# Designing a minibinder against a putative DNA-binding protein from Streptomyces

The target is a putative DNA-binding protein from Streptomyces; the sequence shown may be one domain of it.

Target sequence: MYVQIAEHIADQIRAGSLPVGARLASEPDLAAHYGVGINTLRRAIRELRERGVADTVPAKGTYVIAMPESSTGG

Starting binder, a 77-residue minibinder: GPPAPVDNAVDDLVDIHEDPSLSRAEQRRQARRMVRILEAALRSGGRRRLRRYLRRKGPEFARKFRRAFRKYRRLMQ

Co-folded model of the target and the binder:
Amino acid sequence: MYVQIAEHIADQIRAGSLPVGARLASEPDLAAHYGVGINTLRRAIRELRERGVADTVPAKGTYVIAMPESSTGG
Amino acid sequence: GPPAPVDNAVDDLVDIHEDPSLSRAEQRRQARRMVRILEAALRSGGRRRLRRYLRRKGPEFARKFRRAFRKYRRLMQ
């Protein structure tokens, strides 16, 4: 579940609807959007951070910092 | 209008720089992240948007932002 959410966000970044520098919606709003619990959404965001695509600034939110690679899976 | 990714990052950098509740170390860590975000956005074509936003905010805010941006970028070197 969380891997698919991370990839969906990455696809939005690739498509340009979330440009580099954009601040993502809040974690509660994203969790509601995807119909998942907050912990599942946080794991998705952590995946993006570990890939160097996003960075979380405390009290400010999560920002897109780079274009994702083509695909994380083969 | 459309989302303004540079606008949020500009506001957040100034807010971090002026936040009295942050320790010096926390301030530097968060501000460095914001500078990286801003540099990435400017590389992606955000310079005109940054100029427009700062013009709208006025000269006092623009001076404050530029001072903060230069400070934390210099510390990253």

The structures described here, and every gain or loss in binding, came from computation; nothing was measured at the bench.

## The target's Arg23, Lys60 and Asp55

Trial 1 combined two edits, p.Pro5Ser and p.Asp12Glu. Pro5, in the binder's N-terminal loop, lightly touched the target's Pro19, Gly21 and Ala22. Asp12, on helix 1, formed a salt bridge with the target's Arg23, rested against Lys60 and hydrogen-bonded to Tyr63.

The calculation neither favored nor disfavored the pair, so the starting design remained the running best. Ser5 kept the light loop contacts and added Val20. Glu12 paired with the target's Lys60 instead of Arg23, while the binder's Asp15 lost its own salt bridge with Lys60. Glutamate keeps the negative charge on a longer side chain, which may explain why one salt bridge was exchanged for another with little net effect.

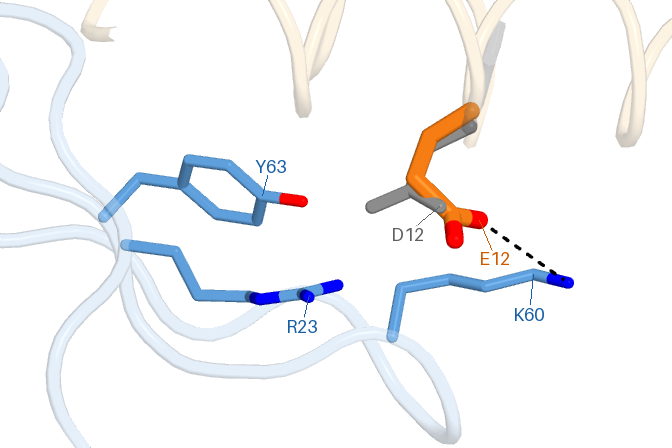
p.Asp12Glu from trial 1, with the old side chain in gray, the new one in orange and the target's Arg23, Lys60 and Tyr63 in blue. Only one of the repeated predictions is pictured each time, with dashes for its possible hydrogen bonds; the text follows the consensus of the predictions, so the two can differ.

Trial 2 made one edit, p.Arg33Lys, on helix 2. Arg33 formed a salt bridge with the target's Asp55, hydrogen-bonded to the backbone of Thr56 and lay against Val57.

The edit was strongly favored by the calculation, and Lys33 was carried forward in the new running best. Lysine kept the salt bridge, the hydrogen bond and the contact with Val57, and also rested against Asp55. Both residues are positively charged, so charge alone cannot account for the gain, and the contacts do not explain its size.

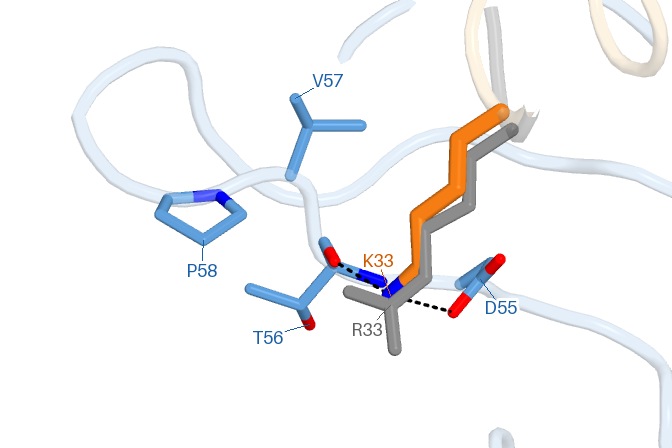
p.Arg33Lys beside the target's Asp55, Thr56, Val57 and Pro58.

Trial 3 returned to helix 1 with p.Asp12Glu alone, now alongside Lys33. Asp12 still bridged to the target's Arg23, touched Lys60 and hydrogen-bonded to Tyr63.

This time the variant was a far poorer predicted binder, and Asp12 was kept. The model gave no dependable placement, so no new contacts can be read. The extra length of glutamate may disturb a closely fitted group of charges. Trial 1 differed both at position 33 and in carrying Ser5, so the contrast between the two results cannot be pinned on either.

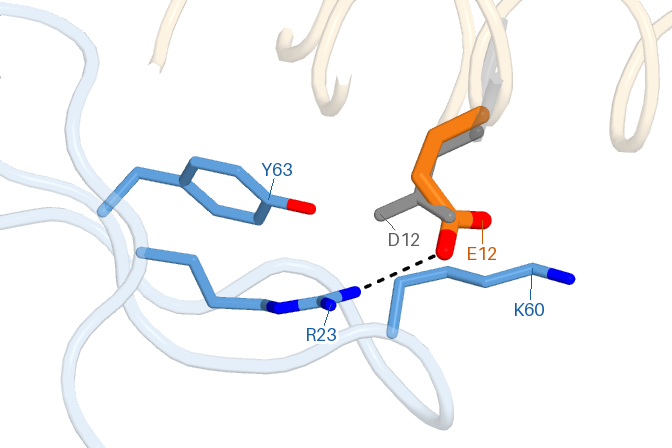
p.Asp12Glu as a single edit, with the target's Arg23, Lys60 and Tyr63.

## The edges near Val20 and Arg23

Trial 4 tested p.Ala40Gln on helix 2. Ala40 was a small residue at the margin, in slight contact with the target's Val20 and Ile65.

The modelled interface deteriorated greatly, and Ala40 stayed. Gln40 made the same slight contacts, while the binder's Ile37 gained one with Ile65. The contact list shows no clear loss; one possibility is that a larger, polar side chain is poorly suited to a place beside two hydrophobic residues.

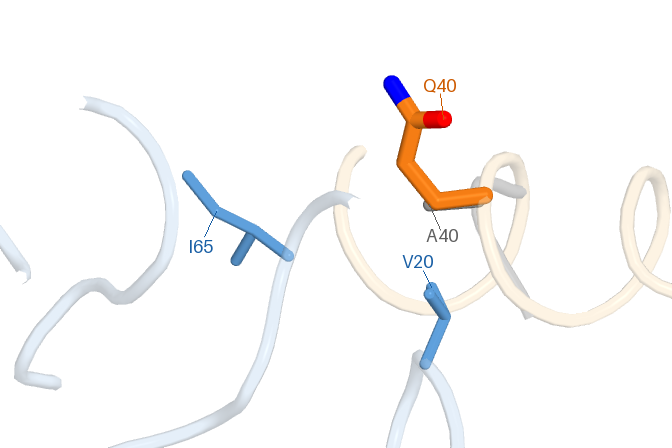
p.Ala40Gln near the target's Val20 and Ile65.

Trial 5 tested p.Asn8Lys, near the start of helix 1. Asn8 rested against the target's Arg23 and Tyr63, and its backbone hydrogen-bonded to Tyr63.

Lysine was strongly disfavored by the calculation, leaving the running best unchanged. Lys8 still touched Arg23 but lost both interactions with Tyr63, and the neighboring Ala9 lost its contact with Tyr63 as well. Placing a positive charge close to the target's positively charged Arg23 probably caused repulsion.

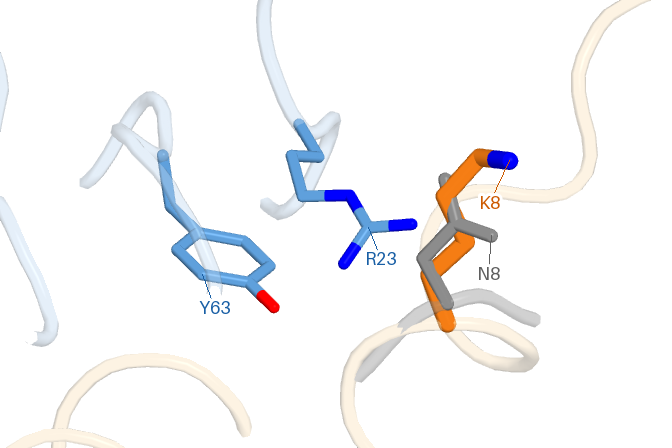
p.Asn8Lys facing the target's Arg23 and Tyr63.

## The strand at Asp55, Thr56 and Val57

Trial 6 made the edit p.Lys33Asn. Lys33 lay against the target's Asp55 and Val57, held a salt bridge with Asp55 and hydrogen-bonded to the backbone of Thr56.

The result was a far poorer predicted binder, so Lys33 was retained. No reliable pose emerged for Asn33. Asparagine is shorter and uncharged, and so cannot replace the salt bridge to Asp55, which is a likely reason for the loss.

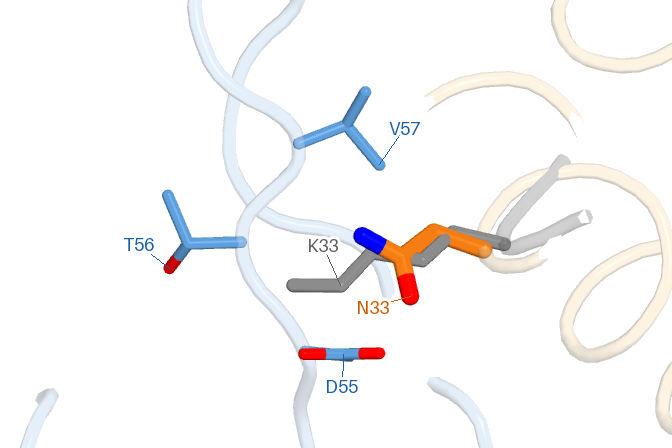
p.Lys33Asn at the target's Asp55, Thr56 and Val57.

Trial 7 kept a long side chain at the same position but removed its charge, with p.Lys33Leu. The residue being replaced had the same contacts with Asp55, Thr56 and Val57 as before.

Again the modelled interface deteriorated greatly, and the running best stood. Leu33 still touched Asp55 and Val57, but the salt bridge and the hydrogen bond to Thr56 were gone. Elsewhere, Ile37 gained contact with the target's Ile65, while Asn8 and Ala9 lost theirs with Tyr63. Leucine can cover Val57 but offers Asp55 no opposite charge, which probably matters here.

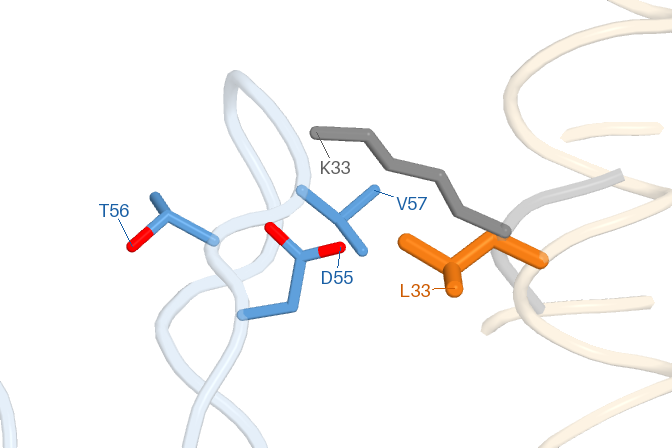
p.Lys33Leu at the target's Asp55, Thr56 and Val57.

## Around the target's Tyr63

Trial 8 tested p.Ala9Pro on helix 1, where Ala9 rested against the target's Tyr63.

Proline was strongly disfavored by the calculation, and Ala9 remained. The binder shifted in the model: Pro9 met the target's Gly21 instead of Tyr63. Asp7 gained a salt bridge with Arg23, but Pro5 lost its contact with Pro19, and Asn8 lost both its contact with Arg23 and its backbone hydrogen bond to Tyr63. Proline's rigid ring restricts the backbone, which may have contributed to the shift.

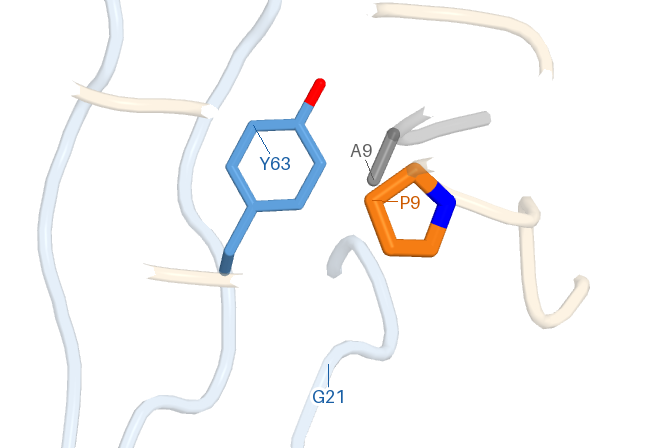
p.Ala9Pro with the target's Gly21 and Tyr63.

Trial 9 moved to helix 2 with p.Met34Ile. Met34 lay against the target's Val57 and Tyr63.

Isoleucine made a better predicted binder, and Ile34 joined Lys33 in the new running best. It touched the same two target residues. Its branched, less flexible side chain may suit this hydrophobic spot better than methionine's, though the contacts themselves do not show why.

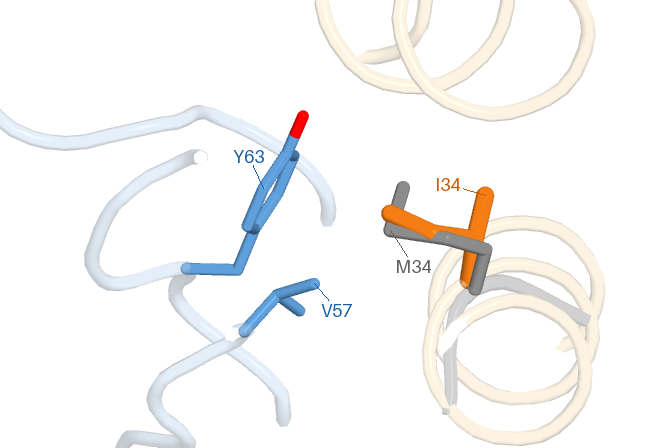
p.Met34Ile against the target's Val57 and Tyr63.

Trial 10 introduced two edits, p.Ala9Ile and p.Ala41Ile. Ala9 touched the target's Tyr63 and hydrogen-bonded to it through its backbone; Ala41, on helix 2, made slight contact with Val20 and Gly21.

Together they gave a far poorer predicted binder, and both alanines were kept. The model could not place the variant with confidence. Added bulk may have been hard to fit at one or both positions, but the trial cannot say which.

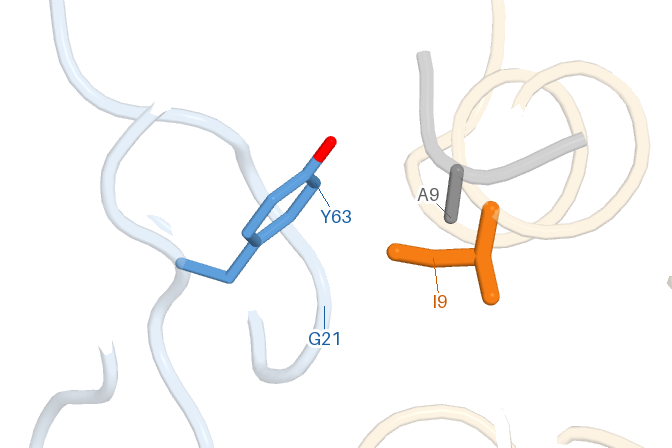
p.Ala9Ile from trial 10, with the target's Gly21 and Tyr63.

Trial 11 paired p.Lys33His with p.Ile37Trp. Lys33 had its usual salt bridge with the target's Asp55, its hydrogen bond to the backbone of Thr56 and its contact with Val57, while Ile37 rested against Gly21 and Tyr63.

The modelled interface deteriorated greatly, so neither edit was carried forward. There was no trustworthy pose to examine. Histidine is often neutral and would be a less dependable partner for Asp55 than lysine, but tryptophan's much larger side chain may also have contributed; the pair leaves their effects unresolved.

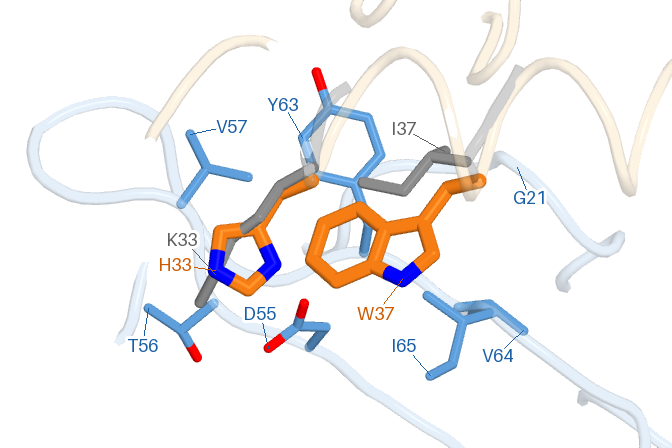
p.Lys33His and p.Ile37Trp laid onto the earlier design's pose, with the target's Gly21, Asp55, Thr56, Val57, Tyr63, Val64 and Ile65.

## Helix 1 against Arg23, Lys60 and Tyr63

Trial 12 tested p.Asp12Asn, a change that nearly preserves size but removes the negative charge. Asp12 bridged to the target's Arg23, touched Lys60 and hydrogen-bonded to Tyr63.

Asparagine was strongly disfavored by the calculation, and Asp12 stayed in the running best. Asn12 kept the contact with Lys60 and the hydrogen bond to Tyr63 but lost the salt bridge with Arg23. The backbone hydrogen bonds from Asn8 and Ala9 to Tyr63 disappeared too, along with Ala9's contact there; Ser44 gained one with Val20. The missing charge opposite Arg23 is the most direct explanation.

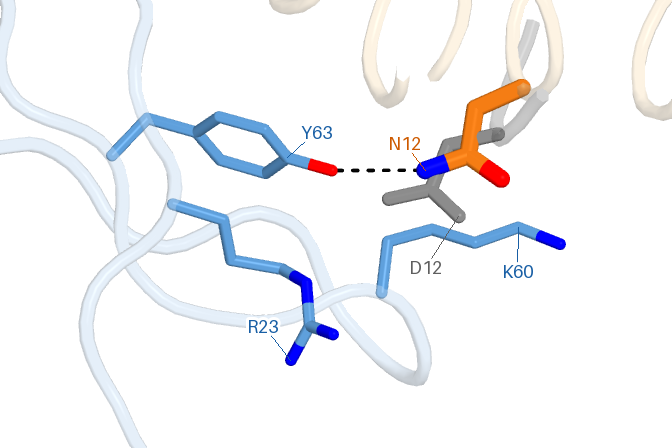
p.Asp12Asn with the target's Arg23, Lys60 and Tyr63.

Trial 13 tested p.Asn8Asp. Asn8 touched the target's Arg23 and Tyr63 and hydrogen-bonded to Tyr63 through its backbone.

The two versions were predicted to bind about equally well, and Asn8 was retained. Asp8 preserved every one of those interactions and added a salt bridge with Arg23. A negative charge is compatible with Arg23, as expected from simple electrostatics, yet the additional salt bridge brought no clear predicted benefit.

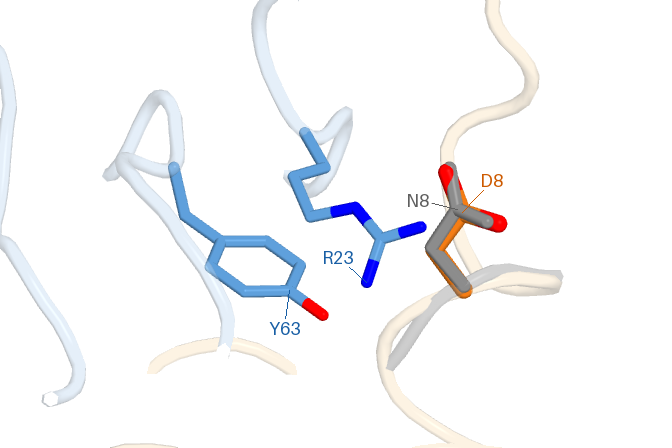
p.Asn8Asp facing the target's Arg23 and Tyr63.

## Helix 2 and the loops at Pro19 and Pro58

Trial 14 made the edit p.Ile34His, replacing the isoleucine that rested against the target's Val57 and Tyr63.

Histidine gave a far poorer predicted binder, and Ile34 remained. The model offered no convincing arrangement for the variant. Exchanging a hydrophobic side chain for a more polar one beside Val57 is a plausible cause.

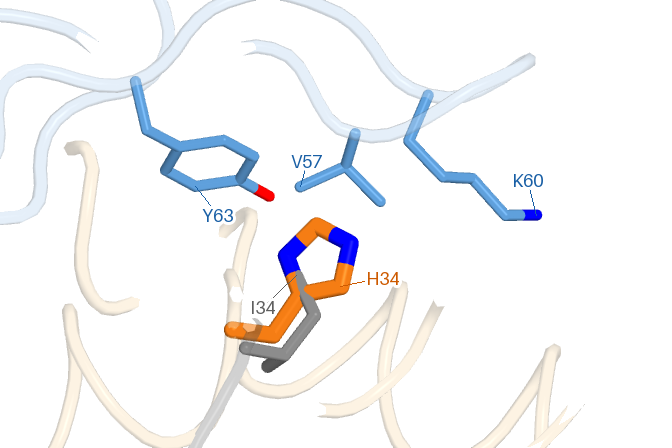
p.Ile34His laid onto the earlier design's pose, with the target's Val57, Lys60 and Tyr63.

Trial 15 combined p.Ala4Phe with p.Gln30Leu. Ala4, in the N-terminal loop, lightly touched the target's Pro19, Gly21 and Ala22; Gln30, on helix 2, rested against Val57 and Pro58.

The pair was strongly disfavored by the calculation, and the running best did not change. Phe4 made fuller contact with Leu18, Pro19 and Ala22, and Asn8 gained a hydrogen bond to Arg23. Against that, Leu30 kept only Pro58, Pro3 lost Leu18, and Lys33 lost its contact with Asp55 and its hydrogen bond to Thr56. Phenylalanine's bulk may have crowded out Pro3, but the separate effects of the two edits are unknown.

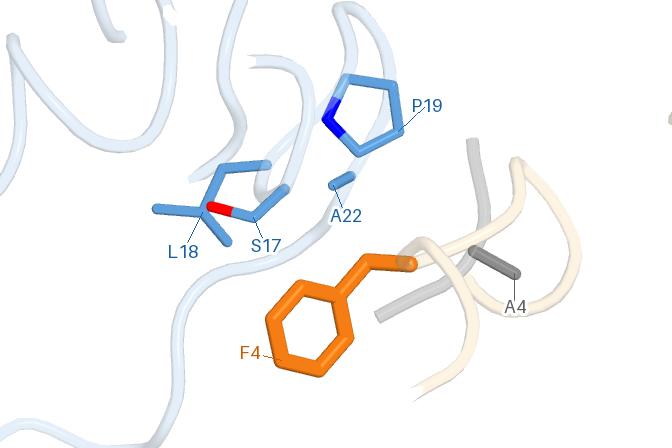
p.Ala4Phe from trial 15, with the target's Ser17, Leu18, Pro19 and Ala22.

Trial 16 tested p.Pro5Ala in the same loop, where Pro5 lay against the target's Pro19.

The calculation found little to separate the two, and Pro5 was kept. Ala5 still touched Pro19. That retained contact is consistent with the lack of change and suggests that proline's ring is not essential here.

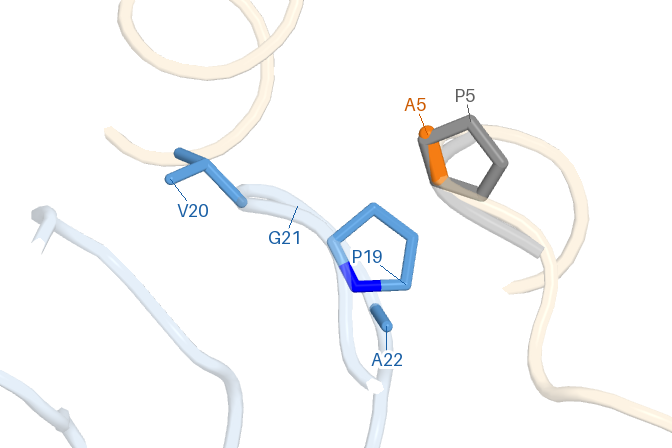
p.Pro5Ala with the target's Pro19, Val20, Gly21 and Ala22.

Trial 17 came back to helix 1 with p.Asn8Met. Asn8 again contributed contacts with the target's Arg23 and Tyr63 and a backbone hydrogen bond to Tyr63.

Methionine made a far poorer predicted binder, so Asn8 stayed. Met8 kept the contact with Arg23 and the backbone hydrogen bond, but not the contact with Tyr63. A nonpolar side chain is probably a weaker match for charged Arg23 than asparagine or aspartate.

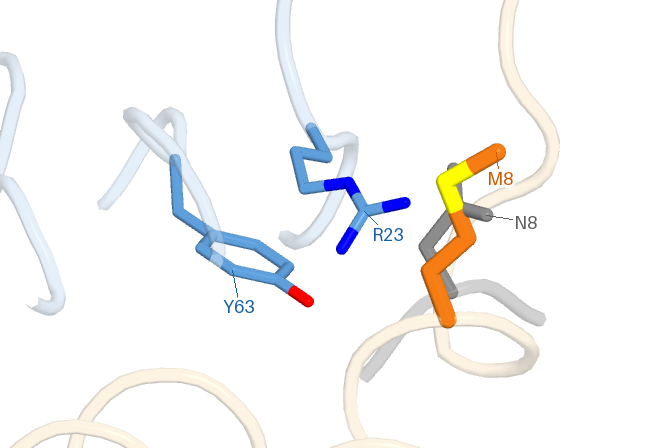
p.Asn8Met facing the target's Arg23 and Tyr63.

Trial 18 joined p.Ala4Lys to p.Gln30Tyr. Ala4 made slight contact with the target's Pro19, Gly21 and Ala22, and Gln30 rested against Val57 and Pro58.

The modelled interface improved, and both edits entered the running best. Lys4 made the same slight contacts as alanine. Tyr30 stayed against Pro58 but gave up Val57, and Lys33 lost its hydrogen bond to the backbone of Thr56. An aromatic ring often sits well against proline, which may have helped, but the trial does not show which edit produced the gain.

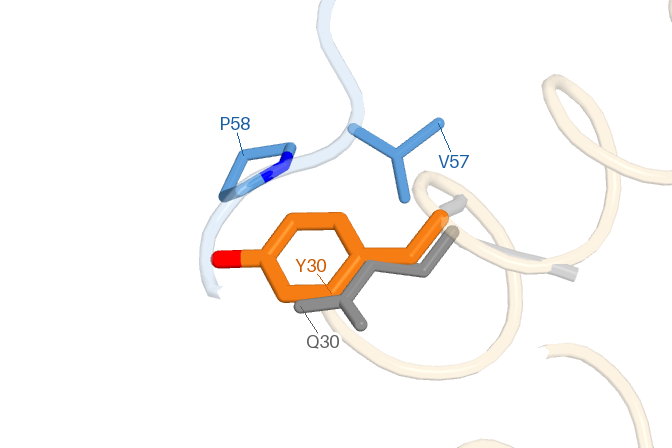
p.Gln30Tyr from trial 18, with the target's Val57 and Pro58.

## The complete interface

The design from trial 18 was the best overall. It differs from the start by p.Ala4Lys, p.Gln30Tyr, p.Arg33Lys and p.Met34Ile, and was a far better predicted binder than the starting design, with a confidently modelled interface.

Final binder: GPPKPVDNAVDDLVDIHEDPSLSRAEQRRYARKIVRILEAALRSGGRRRLRRYLRRKGPEFARKFRRAFRKYRRLMQ

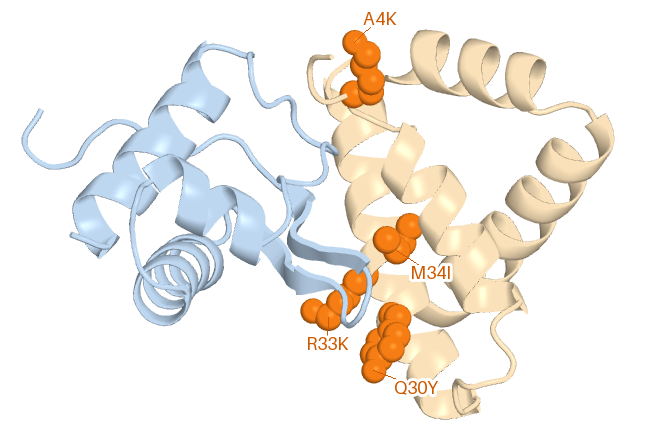
The final complex, with the target in pale blue, the binder in pale orange and the side chains that differ from the start as orange spheres.

## What this target wants from a binder

The predictions favor a binder that answers the target's charges on both sides of a hydrophobic center. On helix 1, position 12 should carry aspartate, which pairs with the target's Arg23 and also meets Lys60 and Tyr63. Asparagine failed there in the calculation, as did glutamate when tested alone; glutamate was neutral only beside Ser5 in the original Arg33 design. Position 8 favors asparagine or aspartate near Arg23, while lysine and methionine are best avoided.

On helix 2, lysine is the favored residue at position 33, where it forms a salt bridge with the target's Asp55. Arginine was a much poorer choice, despite similar contacts, and asparagine and leucine were worse than lysine. Histidine also failed, though only in company with Trp37. Position 34 needs a hydrophobic side chain against Val57 and Tyr63, with isoleucine preferred to methionine and histidine unsuitable.

Ala9 sits close to Tyr63 and is best left small: proline was disfavored, and isoleucine failed alongside a second edit. Ala40 should not become glutamine. At the loop, position 5 tolerates alanine, and probably serine, which was tested only with Glu12. Lys4 and Tyr30 are favored as a pair, whereas Phe4 and Leu30 together were not; their individual contributions remain open. Asp15 and Ile16, which meet Lys60, and Pro3, which meets Leu18, were never varied, so keeping them is the cautious choice.